# A nanobody against the helical face of an ABM domain protein

The binder covers a mostly helical surface of an ABM domain-containing protein from Alphaproteobacteria, where hydrophobic side chains and glycines lie among charged and polar residues. All structures and outcomes here are computed, and none comes from an assay.

Target sequence: MARVQSIARFKIHPGKTEEFKRLSANCMALAKANDTGTIRYDIFMNDDETEALVYEEFESSEAALIHFGNMGENAAAIFNIVDMEGETWGEPTGEHRKSLEEHGVKGLKPFMRFSE

Starting nanobody: QVQLVESGGGLAKPGGSLRLSCVATGTNSTILNMGWYRQAPGKDRELVAEINIGGRTNYADSVKGRFTISRDDAKNAVYLQMSDLKSEDTAVYYCNIFEMTGRGGKMRMALYWGQGTRVTVSS

In silico complex, binder last:
Amino acid sequence: MARVQSIARFKIHPGKTEEFKRLSANCMALAKANDTGTIRYDIFMNDDETEALVYEEFESSEAALIHFGNMGENAAAIFNIVDMEGETWGEPTGEHRKSLEEHGVKGLKPFMRFSE
Amino acid sequence: QVQLVESGGGLAKPGGSLRLSCVATGTNSTILNMGWYRQAPGKDRELVAEINIGGRTNYADSVKGRFTISRDDAKNAVYLQMSDLKSEDTAVYYCNIFEMTGRGGKMRMALYWGQGTRVTVSS
């Protein structure tokens, strides 16, 4: 019910762009095969491919945690080759909320929406 | 430091039962996935069962209907109830967890393995 949306902004460590692409492709394949409740998982890059933005939308906090688990060690490896900051909005709950806070992901609460 | 403490292995007769337990200590983070793997002499390590944070399970075909995985997040524990044991279930069984944790404001994910517990099924 409470949808959760996030962005993560990655600065890719020098010389790691091709590794980032390979790991991201693995994550995408695992997510497509195994996710439940993922509405959106999009990855964008700047022109010189030194930065990426990941946009995610989930039906629930549980769906977000399932997604992270499905990506597995590929996601862990990505975090070793990037500097990341991120934001989340909606109302993350439970262990998902705790995890986002522990990772320094800024939480924003809904204020006004054009549609429900 | 995350430590996985396994218990419940041992000797069983065909048709018997064992219950493996694995408790993770030293973590205050979210455990996304938990699982059991096994390795028989001369073979590769193989998945036996896994369970995600939402409770969805996945089993190797060779153990479906005989083994049941469960997790207790309050105790950071994962269990494998093994029933109708067969000689081909003889192996060292390893638990693992995949956790998501924060340190210094950075997202970190890590896979941890237990040291293994031996299960022997013989007449």
């Amino acid at each position: 019910m409470a949808r959760v949306q996030s962005i993560a902004r990655f600065k890719i460590h020098p010389g790691k762009t091709e590794e980032f692409k390979r790991l991201s492709a693995n994550c995408m394949a695992l997510a497509k095969a195994n996710d439940t409740g993922t509405i959106r998982y999009d990855i964008f890059m700047n022109d010189d491919e030194t930065e990426a933005l990941v946009y995610e939308e989930f039906e629930s906090s549980e769906a977000a945690l399932i997604h992270f688990g499905n990506m597995g060690e590929n996601a862990a490896a990505i975090f070793n080759i990037v500097d990341m900051e991120g934001e989340t909005w909606g109302e993350p709950t439970g262990e998902h909320r705790k995890s986002l806070e522990e990772h320094g992901v800024k939480g924003l609460k809904p204020f006004m929406r054009f549609s429900e | 430091q995350v430590q996985l403490v396994e218990s419940g292995g041992g000797l069983a007769k065909p048709g018997g039962s064992l219950r493996l337990s694995c408790v993770a200590t030293g973590t205050n983070s979210t455990i996304l996935n938990m699982g059991w793997y096994r390795q028989a002499p001369g073979k590769d390590r193989e998945l036996v069962a896994e369970i995600n944070i939402g409770g969805r399970t996945n089993y190797a075909d060779s153990v479906k209907g005989r083994f049941t995985i469960s997790r207790d997040d309050a105790k950071n524990a994962v269990y494998l109830q093994m029933s109708d044991l067969k000689s081909e279930d003889t192996a060292v069984y390893y638990c693992n967890i995949f956790e998501m944790t924060g340190r210094g404001g950075k997202m970190r994910m890590a896979l941890y393995w237990g040291q293994g517990t031996r299960v022997t099924v013989s007449s």

Numbering is sequential along each chain and follows no antibody scheme. Initially, CDR1 lies against target L65, F68 and G69 and reaches E95 and K98, while CDR2 also meets L65. CDR3 spans target F68 to D83 and reaches H103. Each variant is built on and compared with the reference, the best design so far, which at first is the starting nanobody.

## L32G+F98L

Binder L32 in CDR1 rests on target L65, F68 and G69, and binder F98 in CDR3 covers target G69, G72 and E73. The pair of changes is predicted to be strongly deleterious, and the reference stands. No reliable pose emerges. Both changes remove hydrophobic bulk near target G69, which probably leaves that surface poorly covered, though their effects cannot be separated.

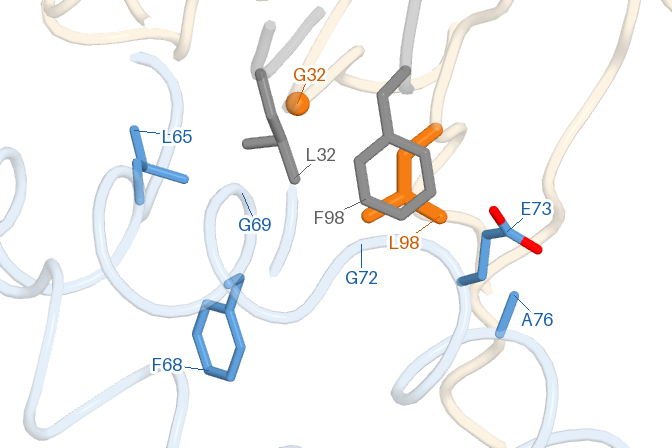
L32G and F98L near target L65, F68, G69, G72 and E73, with old side chains gray, new ones orange and target residues blue. Here and below, any dashes link polar atoms that lie close in one sampled model; some don't hold up in repeat predictions, and the text doesn't count them.

## S29T+L32I

In CDR1, binder S29 only grazes target E102, while L32 sits on target L65, F68 and G69. By the model, this variant is far less likely to bind, and it is dropped. Its position on the target is uncertain. Isoleucine keeps leucine's size but branches closer to the backbone, so shape may matter at position 32, although S29T could also contribute.

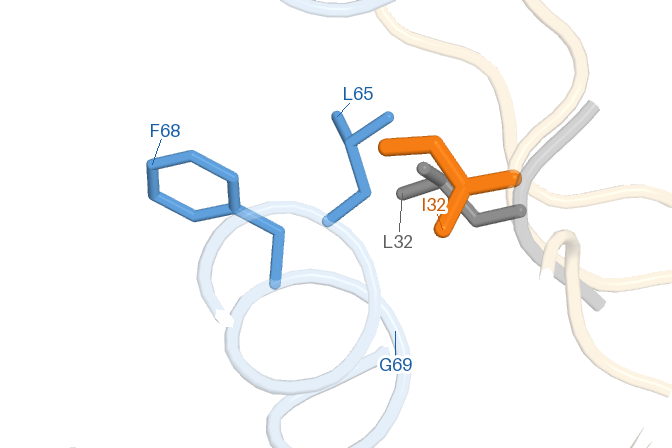
L32I beside target L65, F68 and G69.

## N28S+N33S+M100L

Binder N28 makes a backbone hydrogen bond to target K98, and binder N33 lies against target G69, hydrogen bonding to its backbone. In CDR3, M100 contacts target F68 and H103. The modelled interaction gets much weaker, so none of these changes is kept. The model cannot settle on a pose. Serine may be too short to replace N33, and branched leucine may fit less well than flexible methionine.

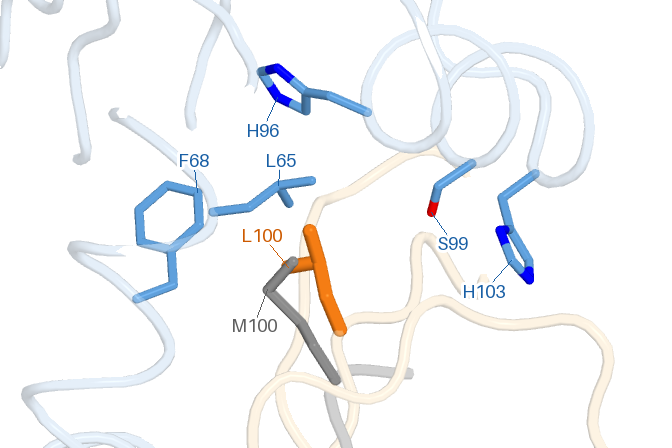
M100L with target L65, F68 and H103.

## F98L+G102N+K106T

In CDR3, F98 covers target G69, G72 and E73, G102 hydrogen bonds through its backbone to target H103, and K106 forms a salt bridge with target D83. The combination is predicted to be damaging and is set aside. There is no dependable pose to inspect, but giving up both a flat ring and a charge pair is a plausible cost.

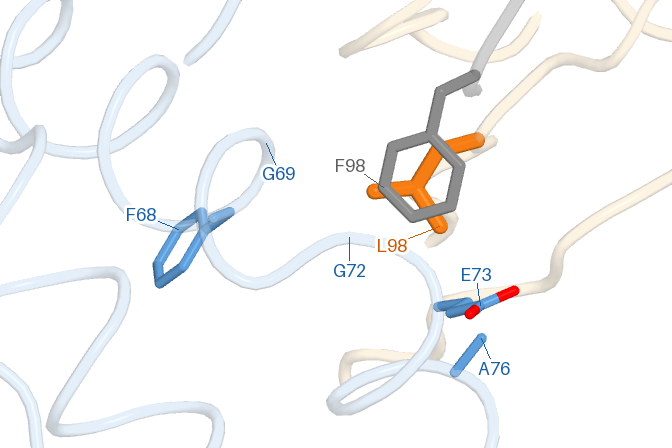
F98L against target G69, G72 and E73.

## N28E+L32A+G105S

Binder N28 bonds through its backbone to target K98, L32 contacts target L65, F68 and G69, and G105 in CDR3 brushes target E102, H103 and G104. The variant is much less likely to bind, by the model, and the reference is unchanged. No trustworthy pose results. Alanine cannot fill leucine's space, a likely explanation given the earlier replacements at position 32.

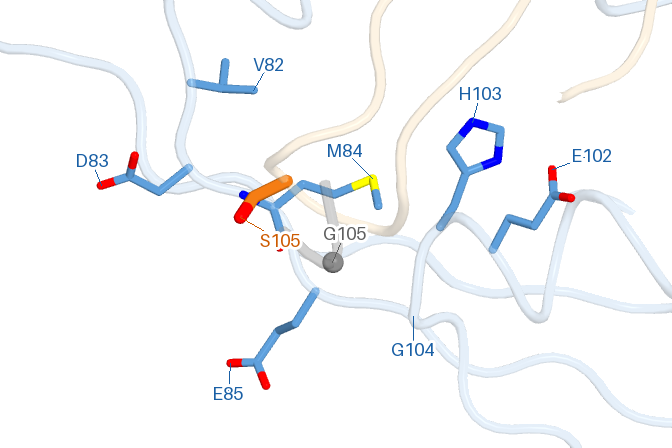
G105S near target E102, H103 and G104, with the variant laid onto the earlier design's pose.

## T30H+G105S+M107F

Binder T30 in CDR1 hydrogen bonds to target E95. In CDR3, G105 skims target E102 to G104, and M107 rests on target F79 and H103. Together the changes are predicted to be neutral, and they are not carried forward.

The pose shifts. Binder H30 hydrogen bonds to target E95 and E102 and meets K98 and S99, binder F107 contacts target M84 and H103, and S105 grazes target M84. Binder R103 and G104 gain hydrogen bonds to target E102 and H103, respectively. However, binder L32 leaves target L65 and G69, and N33 loses its backbone partner there. The gains and losses appear to cancel.

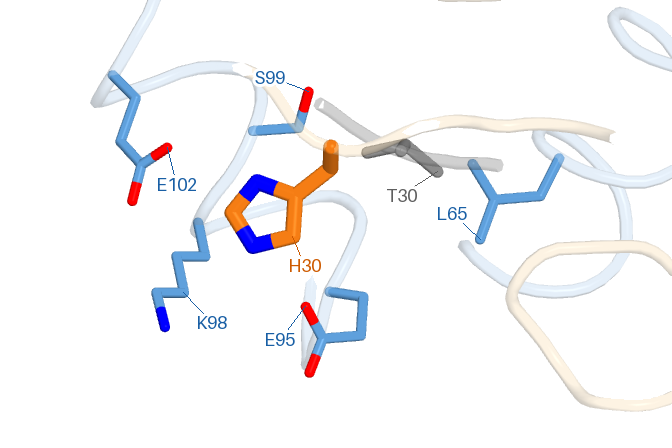
T30H among target E95, K98, S99 and E102.

## L32F+G54R+K106P

Binder L32 lies on target L65, F68 and G69, G54 in CDR2 just reaches target E62 and I66, and K106 pairs with target D83. This set is predicted to be severely damaging and is discarded. The model offers no credible placement. The larger side chains may crowd the target helix, while proline removes a charge and constrains CDR3.

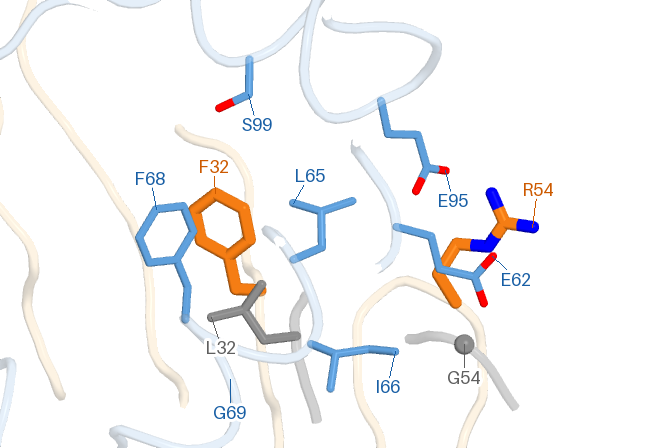
L32F and G54R near target E62, L65, I66, F68 and G69.

## T30I+E99V

Binder T30 hydrogen bonds to target E95, whereas binder E99 in CDR3 has no consistent contact. The changes are predicted to be beneficial, and the variant becomes the reference.

Binder I30 trades the hydrogen bond for packing against target L65, E95 and S99, plausibly extending the hydrophobic contact made by L32. Binder V99 still has no lasting contact, but removing a negative charge near an acidic surface, or altering the loop's shape, could also help.

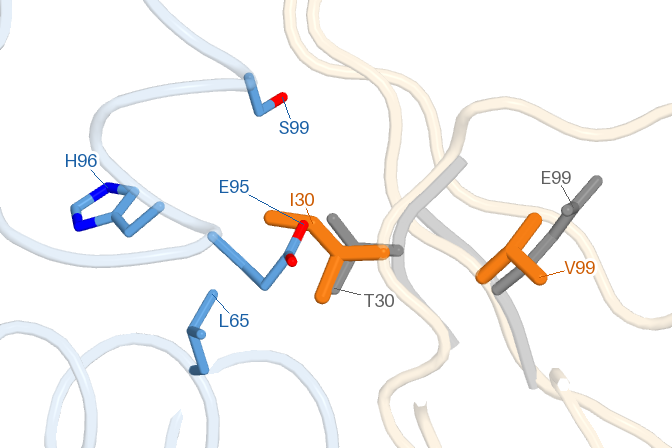
T30I and E99V with target L65, E95, H96 and S99.

## F98Y+L111I

Binder F98 covers target G69, G72 and E73, and L111 in CDR3 also leans on E73. The modelled interaction gets weaker, so the reference keeps F98 and L111.

Binder Y98 hydrogen bonds to the backbone of target F68 and G72 but loses its packing on E73, which I111 still contacts. Binder M100 gains target L65, while M109 loses target A75. The new hydrogen bonds may not repay the cost of burying a hydroxyl and disturbing nearby packing.

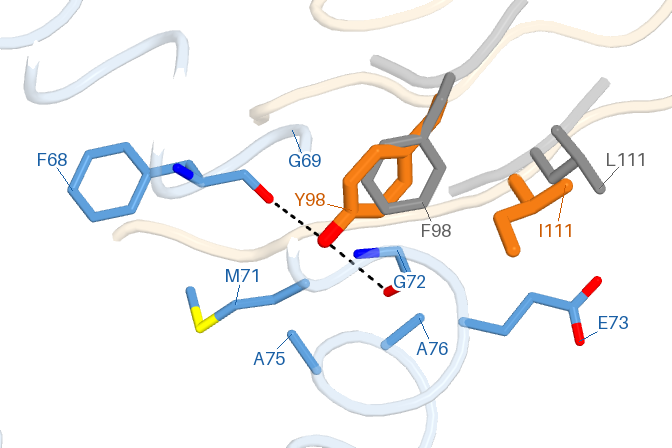
F98Y and L111I beside target F68, G69, G72, E73 and A75.

## R56K+G102S+L111R

Binder R56 in CDR2 grazes target N34, G102 now only brushes target S99 and H103, and L111 rests on target E73. By the model, the variant is more likely to bind, and all three changes pass into the new reference.

Binder R111 keeps the packing on target E73 and adds a salt bridge, as arginine's long stem and charged tip allow. Binder S102 contacts and hydrogen bonds to target H103. K56 remains marginal, and M107 loses a contact with target F68. The new polar contacts probably account for the gain, in unknown shares.

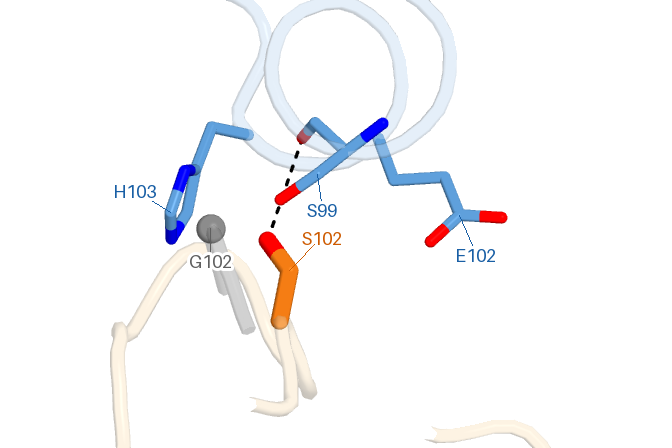
G102S next to target S99, E102 and H103.

## N33E+S102R+G105E

Binder N33 hydrogen bonds to the backbone of target G69, S102 bonds to target H103, and G105 lightly meets target E102 and H103. The changes are predicted to be deleterious and are not adopted.

Binder E33 merely grazes target G69 and N70, and E105 has no stable contact. R102 lies on target E102 and H103, with a backbone hydrogen bond to the latter. Binder F98 loses target G69, and M107 loses target H103. Glutamate cannot donate a hydrogen bond as asparagine does, and the added acids may be repelled by target glutamates.

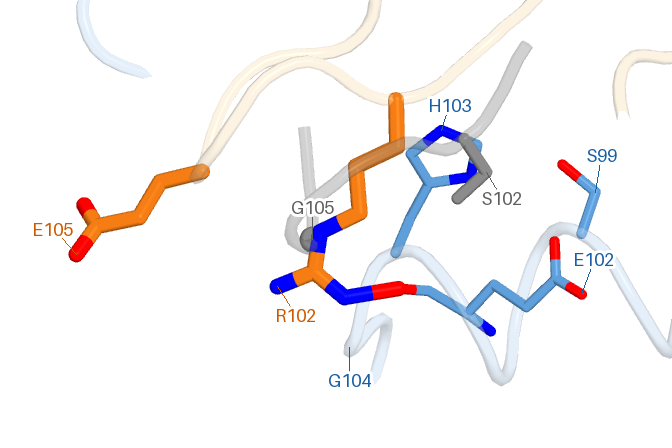
S102R and G105E near target E102, H103 and G104.

## I30F+G54W

Binder I30 sits against target L65 and E95, while G54 is at the fringe of target E62 and I66. The modelled interaction weakens sharply, leaving the reference in place. No convincing pose is found. Either aromatic ring could be too large for its site, and G54 has now been enlarged in two variants with poor predictions.

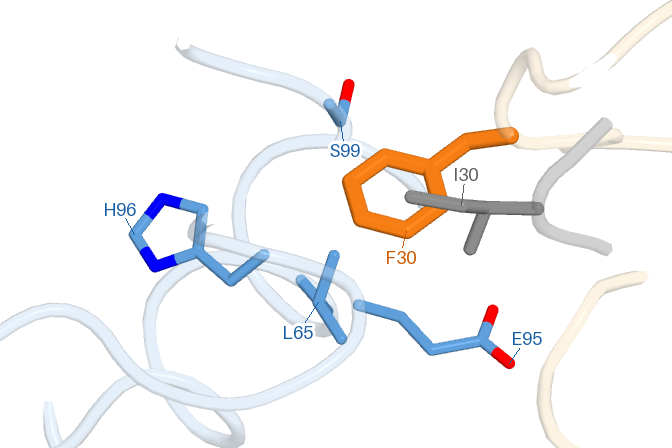
I30F with target L65, E95, H96 and S99.

## I30D+G105S

Binder I30 contacts target L65 and E95, and G105 skims target E102 and H103. This variant is less likely to bind, by the model, and is dropped.

Binder D30 keeps target E95 but loses L65, S105 stays peripheral, and S102 loses its hydrogen bond to target H103. Since G105S also appeared in a neutral variant, aspartate is the likelier cause: it gives up hydrophobic contact and puts an acid beside an acid.

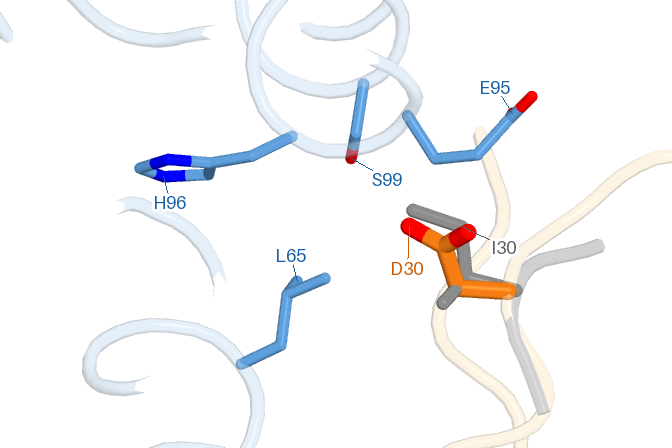
I30D beside target L65 and E95.

## S102G+R111V

Binder S102 contacts and hydrogen bonds to target H103, and R111 forms the salt bridge with target E73. The pair is predicted to be highly damaging, so the reference retains both residues.

Binder G102 holds target H103 only through a backbone hydrogen bond, and V111 touches target E73 without pairing with its charge. This fits the inference that at least one of S102 and R111 drove the earlier gain.

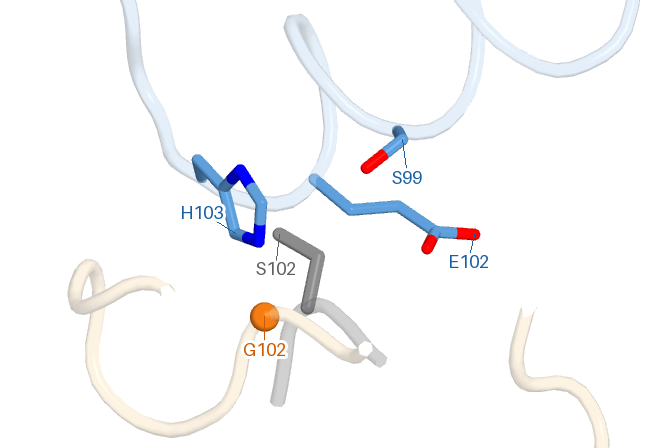
S102G near target S99, E102 and H103.

## T57A+T101G

Neither binder T57 in CDR2 nor T101 in CDR3 has a persistent target contact in the reference. The changes are predicted to be advantageous, and this variant takes over as the reference.

Binder G101 makes a backbone hydrogen bond to target H103, while A57 still makes no steady contact. Binder S102 loses its own hydrogen bond to H103, and F98 loses target G69. Glycine may let the loop settle more comfortably, but these contacts do not clearly explain the gain.

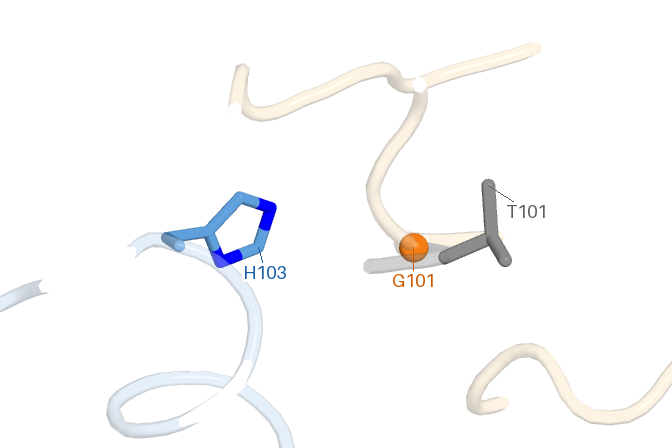
T101G with target H103.

## N33I+G105R

Binder N33 lies on target G69 and hydrogen bonds to its backbone, and G105 brushes target E102 and H103. The modelled interaction gets weaker, and neither change is kept.

Binder I33 preserves the packing but has no side-chain hydrogen bond donor, a likely source of the loss. R105 stays marginal and forms no salt bridge with target E102.

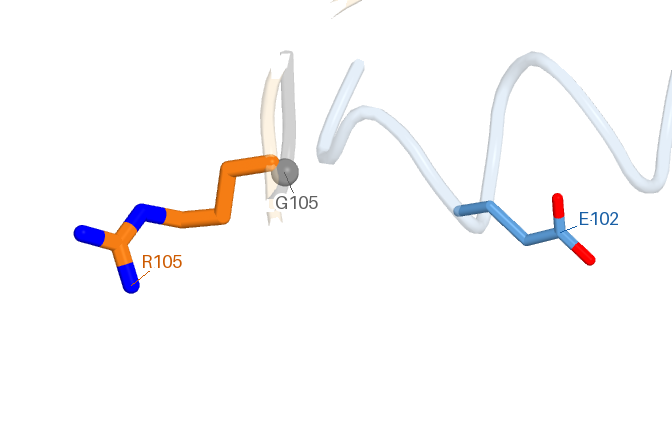
G105R near target E102.

## The final design

The best design carries T30I+R56K+T57A+E99V+T101G+G102S+L111R. By the model, it is far more likely to bind than the starting nanobody, and its interface is predicted with confidence.

Final nanobody: QVQLVESGGGLAKPGGSLRLSCVATGTNSIILNMGWYRQAPGKDRELVAEINIGGKANYADSVKGRFTISRDDAKNAVYLQMSDLKSEDTAVYYCNIFVMGSRGGKMRMARYWGQGTRVTVSS

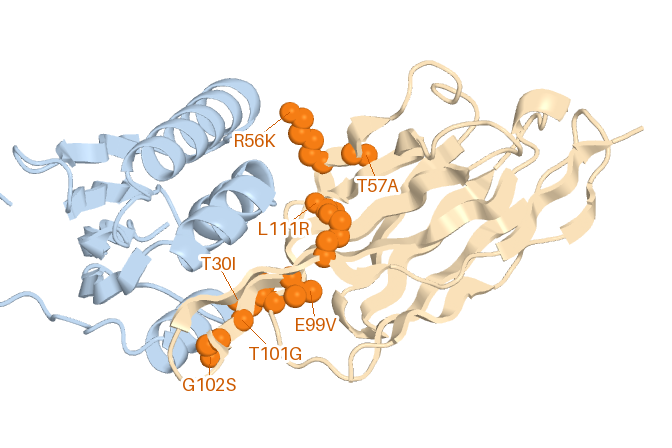
The whole final complex, with the target pale blue, the binder pale orange and side chains that differ from the start as orange spheres.

## What the predictions favor on this target

No change was tried alone, so each preference is an inference. Over target L65, F68 and G69, the predictions favor leucine at binder position 32, as every variant with a smaller, larger or differently branched residue there fares much worse. Beside it, they favor isoleucine at 30 against target L65 and E95, and asparagine at 33 to bond with the target G69 backbone.

In CDR3, they favor phenylalanine at 98 over target G72 and E73, and arginine at 111 to pair with E73. Glycine at 101 and serine at 102 suit target H103. Binder M100, M107 and M109 supply flexible hydrophobic cover for target F68, F79 and their neighbors, and I53 rests on target L65 and I66, although M109 and I53 are never varied.

The predictions argue against bulk at binder position 54, acids at 30 or 33, and a short hydrophobic residue at 111. They show no advantage in replacing G105, or in adding hydrogen bonds at the expense of packing along target L65 to A76.